# Side-chain requirements of a minibinder for a TIGR03067 domain

## The starting complex

The starting design is an 81-residue minibinder that lays a helix and part of a β-sheet against its target, a TIGR03067 domain-containing protein from Planctomycetia.

Target sequence: MRHATRLPALLLILVPCAGFLPAQESAAGKNDEATLRAQAGTWAAVSFRRDGKETPADIVRTITRTVEGDHVVWKRDGKSFAGTNLVLGVQTIGGKGVKTIDVLPDGGPSKGKRVLGIYKQDGDELTLCMADPDKPRPTSFEAEPGSHQTLMVFRRQNSD

Starting binder sequence: MEKRFRLRVKSSEGERDFLVTAKFFEEDGETKAKFYHEDLETGDVSELRPEYSEDEVDEVAQGYKRMYSMLYGDDVELVEL

Computed backbone of the complex, before any changes:
Amino acid sequence: MRHATRLPALLLILVPCAGFLPAQESAAGKNDEATLRAQAGTWAAVSFRRDGKETPADIVRTITRTVEGDHVVWKRDGKSFAGTNLVLGVQTIGGKGVKTIDVLPDGGPSKGKRVLGIYKQDGDELTLCMADPDKPRPTSFEAEPGSHQTLMVFRRQNSD
Amino acid sequence: MEKRFRLRVKSSEGERDFLVTAKFFEEDGETKAKFYHEDLETGDVSELRPEYSEDEVDEVAQGYKRMYSMLYGDDVELVEL
């Protein structure tokens, strides 16, 4: 009954030998659906601090972050400039449960890199602290000078 | 009269360039600047709404660098042309 013809060229019959999901699952694994839904929608940037320096508000005001499923589109003045996938989780940091976000660019110069961060969400306010690519996950929402971190605050954008 | 900056995002696959331009004009005896940002791959151009004083121009340009550095870290270069 089972001849091994799922997709034309492949194997098996049995799942891959390692007992994990076939082939290319998203590099991040799977998100909890309720957690993704809580972050869904469009978020307007409010403040942007990198290495302890604030970004001029008029630049920040041009930025939105739209989350649909596990995919995020970053826009400047309504035009997309980056797409990423995300994985939300929880880790213990300093004896406390801290919400984590991993950002996986889906194209462009950083494709294949994993950008590590932490977040907090309080109603219509979302705060992210992200390390630069290939740097350790932040352990606080500070983005101090020399940290190679970016602290971002967003508010949920309502439909007009 | 204008001041132009190349913003470059580097990768192992190549480079992506943006042009940040401060166009200067006179208003009521003051030199003001208007900012434009162009994606050189797509041709998309946007402008910042406010007018800036001449002494704010370098900080606004650095603000664009910081915006891209969130995703690309130290792979972002800003150079005045």
């Amino acid at each position: 009954m089972r001849h091994a013809t799922r997709l034309p060229a492949l194997l098996l019959i049995l799942v891959p030998c390692a007992g994990f999901l076939p082939a290319q699952e998203s590099a991040a694994g799977k998100n909890d659906e309720a957690t993704l839904r809580a972050q869904a929608g469009t978020w307007a940037a409010v403040s942007f601090r990198r290495d302890g320096k604030e970004t001029p508000a008029d630049i920040v005001r041009t930025i939105t972050r739209t989350v649909e499923g596990d995919h995020v589109v970053w826009k400047r003045d309504g035009k997309s400039f980056a797409g990423t996938n995300l994985v939300l989780g929880v880790q213990t940091i300093g004896g406390k449960g801290v919400k984590t976000i991993d950002v996986l660019p889906d194209g462009g110069p950083s494709k294949g890199k994993r950008v590590l961060g932490i977040y907090k969400q309080d109603g219509d306010e979302l705060t992210l602290c992200m390390a630069d690519p290939d740097k350790p996950r932040p352990t606080s929402f500070e983005a101090e000078p020399g940290s190679h971190q970016t602290l971002m605050v967003f508010r949920r954008q309502n439909s007009d | 009269m204008e001041k132009r900056f190349r913003l470059r995002v580097k990768s192992s696959e190549g480079e992506r360039d943006f042009l940040v331009t401060a166009k200067f004009f006179e208003e009521d005896g003051e030199t003001k600047a208007k900012f434009y940002h162009e994606d050189l791959e797509t041709g998309d151009v946007s402008e910042l709404r406010p007018e800036y004083s001449e002494d704010e121009v370098d900080e606004v340009a650095q603000g664009y660098k910081r915006m891209y550095s969130m995703l690309y870290g130290d792979d972002v270069e800003l150079v005045e042309l």

The binder's helix presents M67, M70 and L71 to a largely nonpolar target surface that includes F48, I59, I63, W74 and F81. Its sheet meets target R76, D77 and K79, its first strand rests against target P109, and the loop before the helix reaches target D58.

All structures and outcomes described here are computed, and none has been measured experimentally. Each variant carries one or more binder substitutions and is compared with the reference, the best design up to that point.

## The helix face and the contacts with target D58 and R76

M70Y replaces a helix methionine that lies against target F48, W74 and T150. Binding after this substitution is predicted to be weaker. The tyrosine keeps W74 and T150 and reaches target M130 and M152, but loses F48. A flexible chain probably follows this surface better than a rigid, hydroxylated ring.

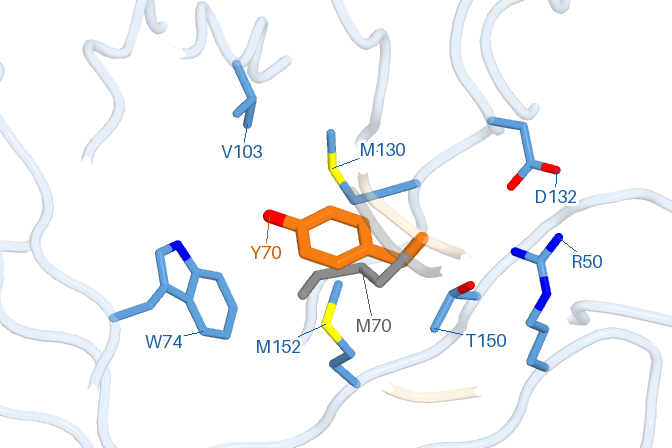
M70Y beside target W74, M130, T150 and M152, with the old side chain in gray, the new one in orange and target residues in blue. Dashes in these pictures mark polar contacts in a single prediction; some don't hold up in repeat predictions, and the text doesn't count them.

P50K changes a loop proline that rests against target D58. The substitution is predicted to stabilize the complex, and it becomes part of the reference. K50 forms a backbone hydrogen bond to D58, plausibly because lysine has the amide hydrogen that proline lacks. Elsewhere, binder S11 and D75 gain contact with target G108 and P109, respectively, while binder M67 leaves target I59.

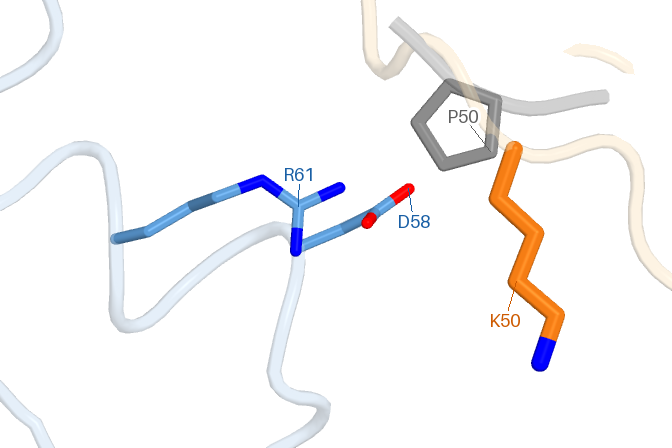
P50K with target D58 and R61.

S46I alters a strand serine that touches target D77 and hydrogen-bonds to it. With this substitution, binding is likely to be poorer. The isoleucine contacts target R76 and D77 but cannot supply the hydrogen bond, and in this setting the added packing apparently fails to compensate.

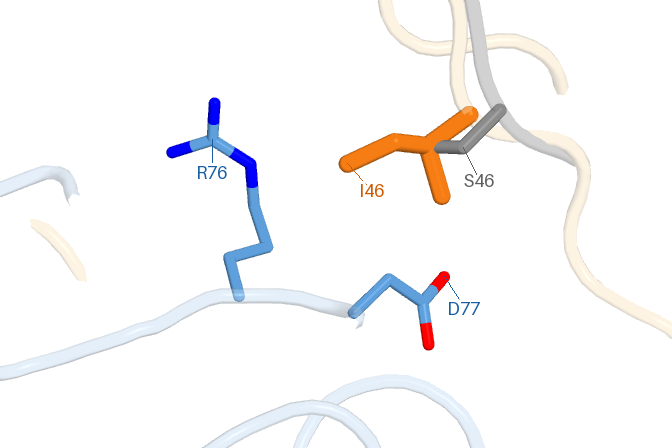
S46I with target R76 and D77.

M67L exchanges a helix methionine that now contacts target I63 and R76. Predicted binding is about the same, so the reference is unchanged. Leucine keeps both partners and adds target F48, suggesting that either aliphatic shape is acceptable here.

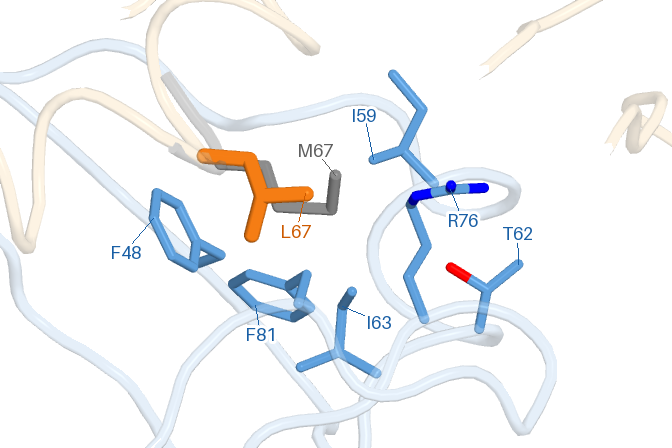
M67L among target F48, I59, I63 and R76.

S46I/M67L/M70Y combines three of these substitutions, replacing the serine bonded to target D77, the methionine against target I63 and R76, and the methionine against target F48, W74, T150 and M152. The combination is predicted to destabilize the complex greatly. The D77 hydrogen bond disappears, Y70 again trades F48 for target M130, and L67 reaches F48 but leaves R76. The separate costs of I46 and Y70 may simply accumulate.

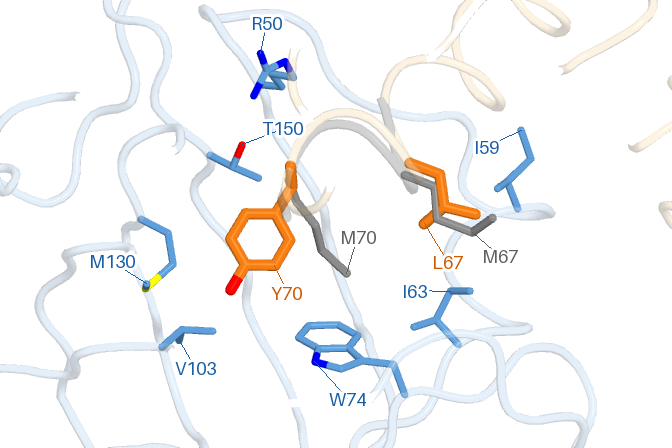
M70Y and M67L with target I59, I63, W74, M130 and T150.

H37Y replaces a strand histidine that, in the current reference, both touches and hydrogen-bonds to target R76. Binding is expected to be far poorer. Tyrosine stays against the arginine without the hydrogen bond, and binder M67 shifts from R76 toward target F48 and T55. The larger ring seems unable to offer R76 a well-placed acceptor.

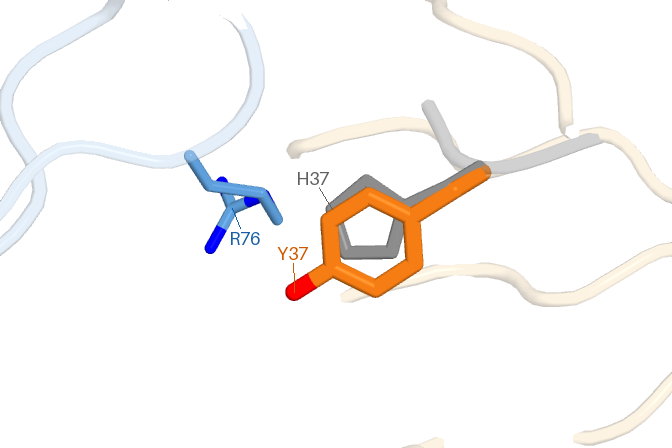
H37Y with target R76.

H37D/S46I/M67L changes the same histidine, together with the serine at target D77 and the methionine at target I63 and R76. Binding is predicted to be stronger, and all three substitutions enter the reference. D37 forms a salt bridge with R76, I46 lies against R76 and D77, and L67 contacts target F48, I59, I63 and R76. Binder S11 also gains a hydrogen bond to the backbone of target P109, which binder E13 now touches.

Since S46I alone is unfavorable and M67L neutral, the salt bridge is an attractive explanation. H37D is not tested alone, however, and the gain may depend on the combination.

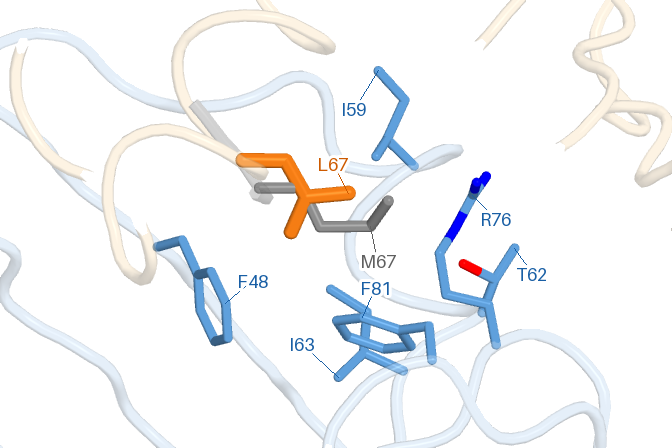
M67L, one of this variant's substitutions, with target F48, I59, I63 and R76.

R49K changes a loop arginine whose backbone bonds to target D58 and whose side chain lies against the similarly charged target R61. The substitution is predicted to stabilize the complex greatly and is carried forward. K49 keeps the backbone bond but no longer crowds R61. Binder F18 and D44 gain contacts with target R76, and binder L71 meets target W74 while losing its backbone bond to target S110. Lysine is also positive, so the benefit probably comes from where the charge sits, together with the resettling of the interface.

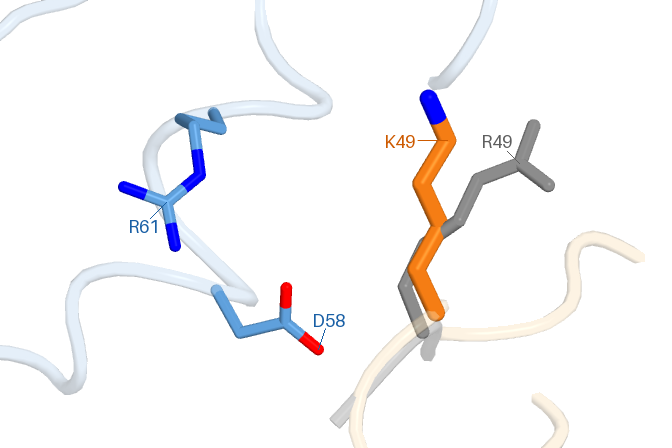
R49K with target D58 and R61.

## The target's P109 loop and the rim of the interface

Y72F removes the hydroxyl from a helix tyrosine lying against target P109. Binding is likely to be comparable, and the reference keeps tyrosine. Phenylalanine preserves the contact, which suggests that the ring is what the proline needs. Hydrogen bonds from binder Y52 to target D58 and binder S69 to target R50 drop out at no evident net cost.

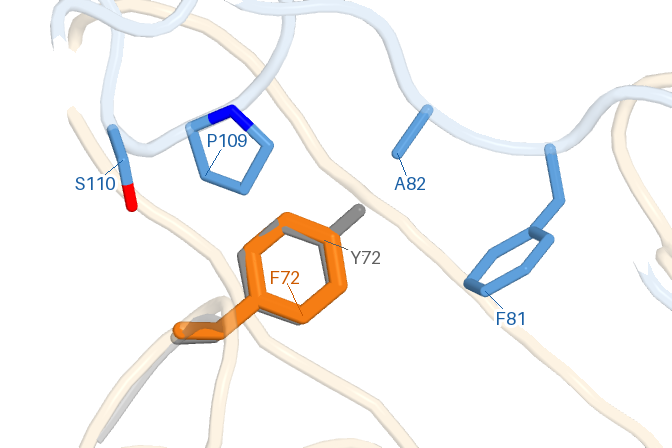
Y72F with target F81, A82, P109 and S110.

G14E/E41S/I46S alters a glycine that grazes target G108 and P109, a glutamate with no persistent target contact, and the isoleucine now lying against target T62, R76 and D77. Binding is predicted to be much weaker. E14 touches G108, S41 remains uninvolved, and S46 only brushes R76 and D77, without recovering the earlier hydrogen bond. Binder S11 loses its bond to P109, and binder E13 leaves P109 and target K111. Lost packing at position 46 and added bulk at position 14 are both plausible causes.

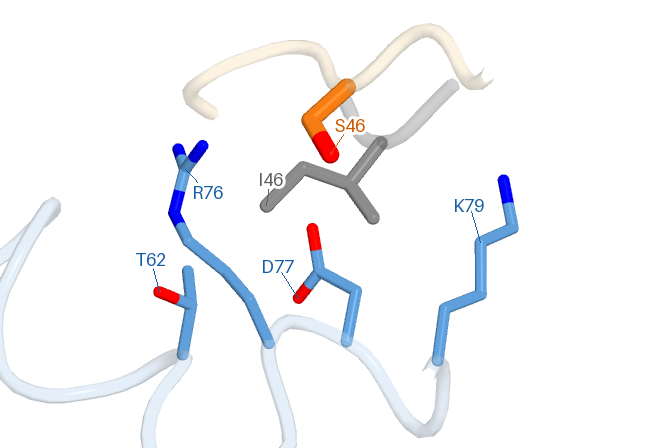
I46S, one of this variant's substitutions, with target T62, R76, D77 and K79.

V9Q replaces a first-strand valine that contacts target P109. The modelled complex is strongly destabilized. Glutamine still touches the proline, but binder E13 loses target K111, binder S69 its bond to target R50, and binder M70 its contact with target W74. A compact, strand-favoring nonpolar residue may set the binder's position better than a long polar one.

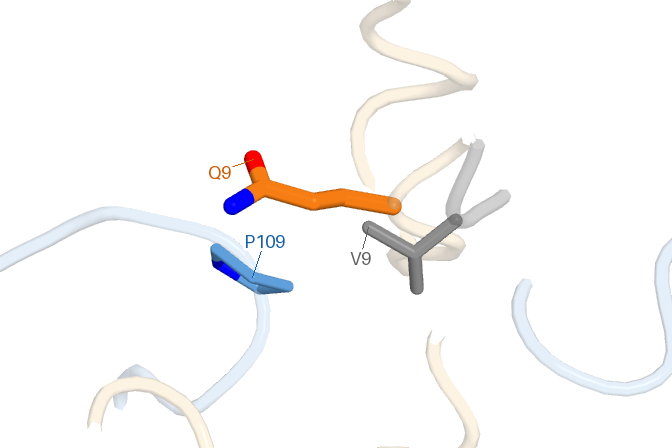
V9Q with target P109, the old binder laid onto the new pose.

E59D/R66Y/G73S changes a glutamate at the edge of target P56, an arginine that lies along target R50 and K53 and bonds to the backbone of target E54, and a glycine that skims target R50, D132 and P133. With these substitutions, binding is likely to be far poorer. D59 remains marginal, S73 touches P133, and Y66 retains only K53. Binder V9, S11 and E13 also lose interactions with target P109. Removing the arginine's hydrogen bond could contribute, although this variant cannot separate the causes.

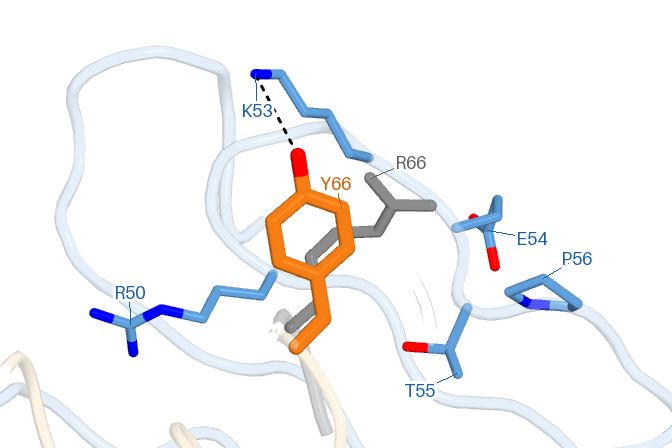
R66Y, one of this variant's substitutions, with target R50, K53, E54, T55 and P56.

I46F enlarges the isoleucine that sits among target T62, R76 and D77. Predicted binding is much weaker. The ring keeps R76 and reaches target K79 but abandons T62 and D77, while binder F18 loses R76 and binder E13 and R16 lose contacts with the target's P109 loop. Phenylalanine appears too bulky to occupy the same niche.

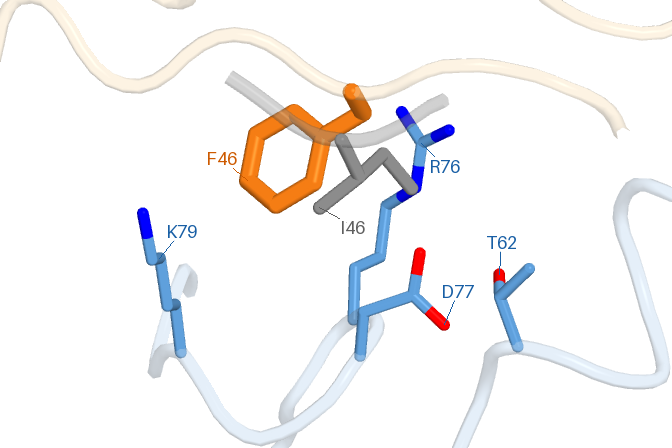
I46F with target T62, R76, D77 and K79.

## The helix and its neighboring contacts

L71F replaces a helix leucine that rests on target W74 and F81. The substitution is predicted to destabilize the complex greatly. Phenylalanine keeps both partners, adds target A82 and makes a backbone bond to target S110. However, binder S11 loses its bond to target P109, and binder E13 leaves P109 and target K111. The larger ring may gain local contact by displacing the neighboring part of the interface.

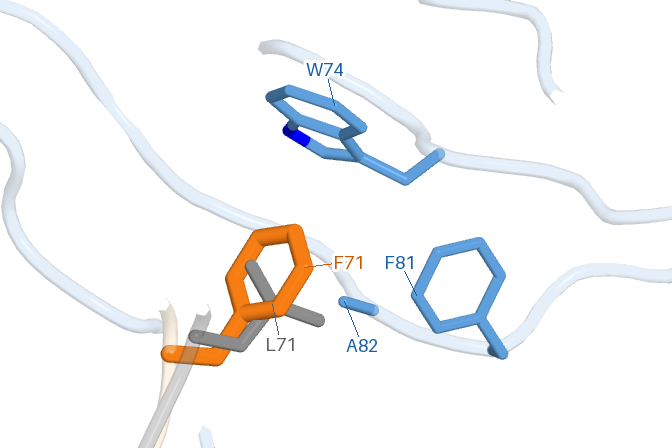
L71F with target W74, F81 and A82.

E47K/S69E/L71F changes that leucine along with a glutamate that grazes target D77 and a serine that touches target R50 and bonds to it through the backbone. Binding is expected to be far poorer. K47 finds no lasting partner, E69 exchanges the backbone bond for a salt bridge with R50, and F71 again reaches target A82. Binder V9, S11 and E13 lose interactions with target P109. L71F alone is costly enough to account for the result, so the value of the salt bridge remains unknown.

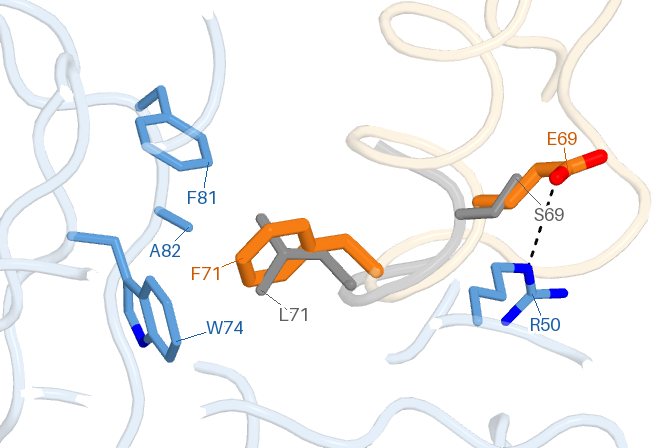
L71F and S69E with target R50, W74, F81 and A82.

L67M restores methionine where leucine now contacts target F48, I59 and I63. Binding after this reversal is predicted to be weaker. Methionine trades F48 for target R76, and binder F18 loses R76. Binder E13 leaves target P109 and K111, although contacts form with target S110 and K113. Because the earlier exchange at this position is neutral, the preference for leucine probably depends on the substitutions acquired since.

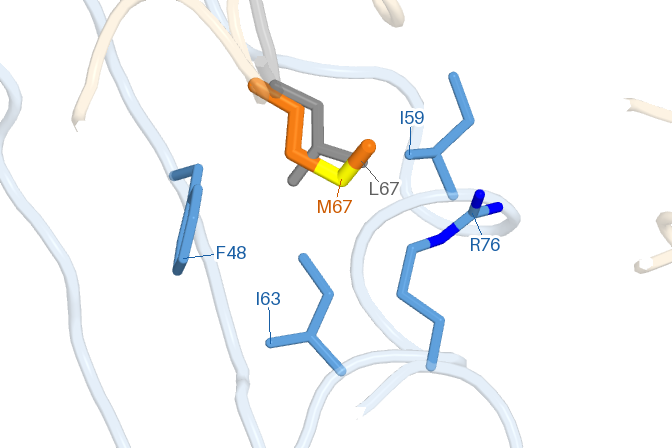
L67M with target F48, I59, I63 and R76.

E15P changes a second-strand glutamate that only brushes target P109. The substitution is predicted to destabilize the complex. P15 makes no steady target contact, and binder S11 and E13 lose interactions with the P109 loop, while binder Y72 gains target S110. Proline may distort the hairpin that presents S11 and E13.

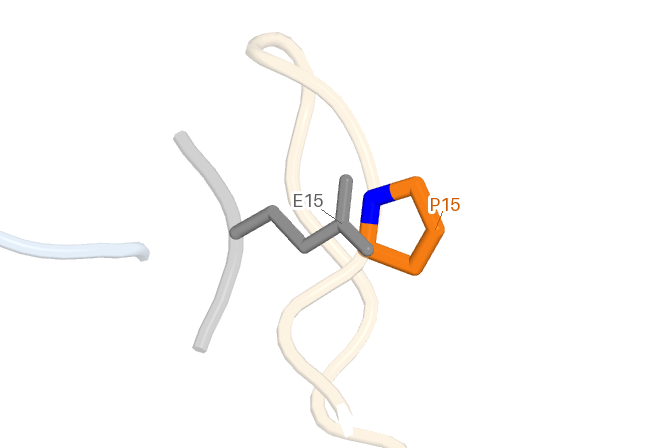
E15P, with no target residue close enough to be drawn.

R66Q shortens the arginine that lies along target R50 and K53 and bonds to the backbone of target E54. With glutamine here, binding is likely to be far poorer. Q66 merely skims these residues and forms no such bond, and binder S11 and E13 again lose interactions with the P109 loop. Arginine's reach and hydrogen-bond donors appear important, which is consistent with the variant containing Y66.

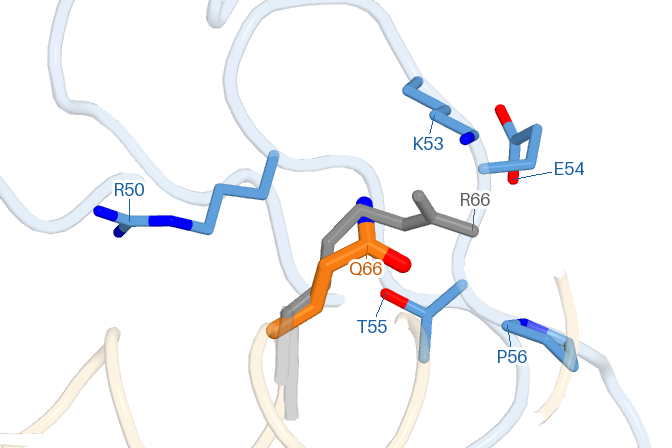
R66Q with target R50, K53, E54, T55 and P56.

## What the target asks of a binder

The best design carries H37D/S46I/R49K/P50K/M67L. It is predicted to bind far better than the starting design, and its interface is modelled with confidence.

Final binder sequence: MEKRFRLRVKSSEGERDFLVTAKFFEEDGETKAKFYDEDLETGDVIELKKEYSEDEVDEVAQGYKRLYSMLYGDDVELVEL

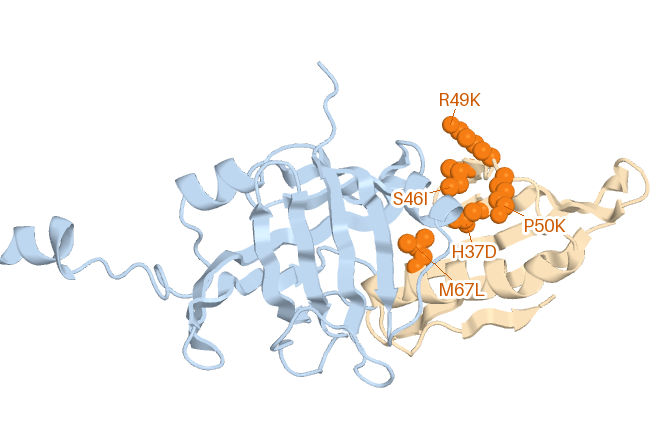
The final complex, with the target in pale blue, the binder in pale orange and side chains that differ from the start as orange spheres.

The predictions favor an aliphatic helix face, with binder L67, M70 and L71 covering target F48, I59, I63, W74 and F81. Aromatic replacements at positions 70 and 71 fare worse even though they reach new partners. Beside this core, target R76 is best served by the combination of an acidic D37 and a branched I46. The isoleucine is unfavorable when introduced alone, and tyrosine at 37 and phenylalanine at 46 are both disfavored.

At the rim, the predictions favor lysines at binder positions 49 and 50, both bonding through the backbone to target D58, and an arginine at 66 that reaches the backbone of target E54. Arginine at 49, close to target R61, is best avoided, as is proline at 50.

Target P109 is best met by a small nonpolar residue at binder position 9 and an aromatic ring, either tyrosine or phenylalanine, at 72. The hairpin carrying binder S11 and E13 should remain free of proline at 15. Its contacts with the P109 loop recede in many of the poorer variants, so the predictions favor substitutions that add local contact without disturbing them.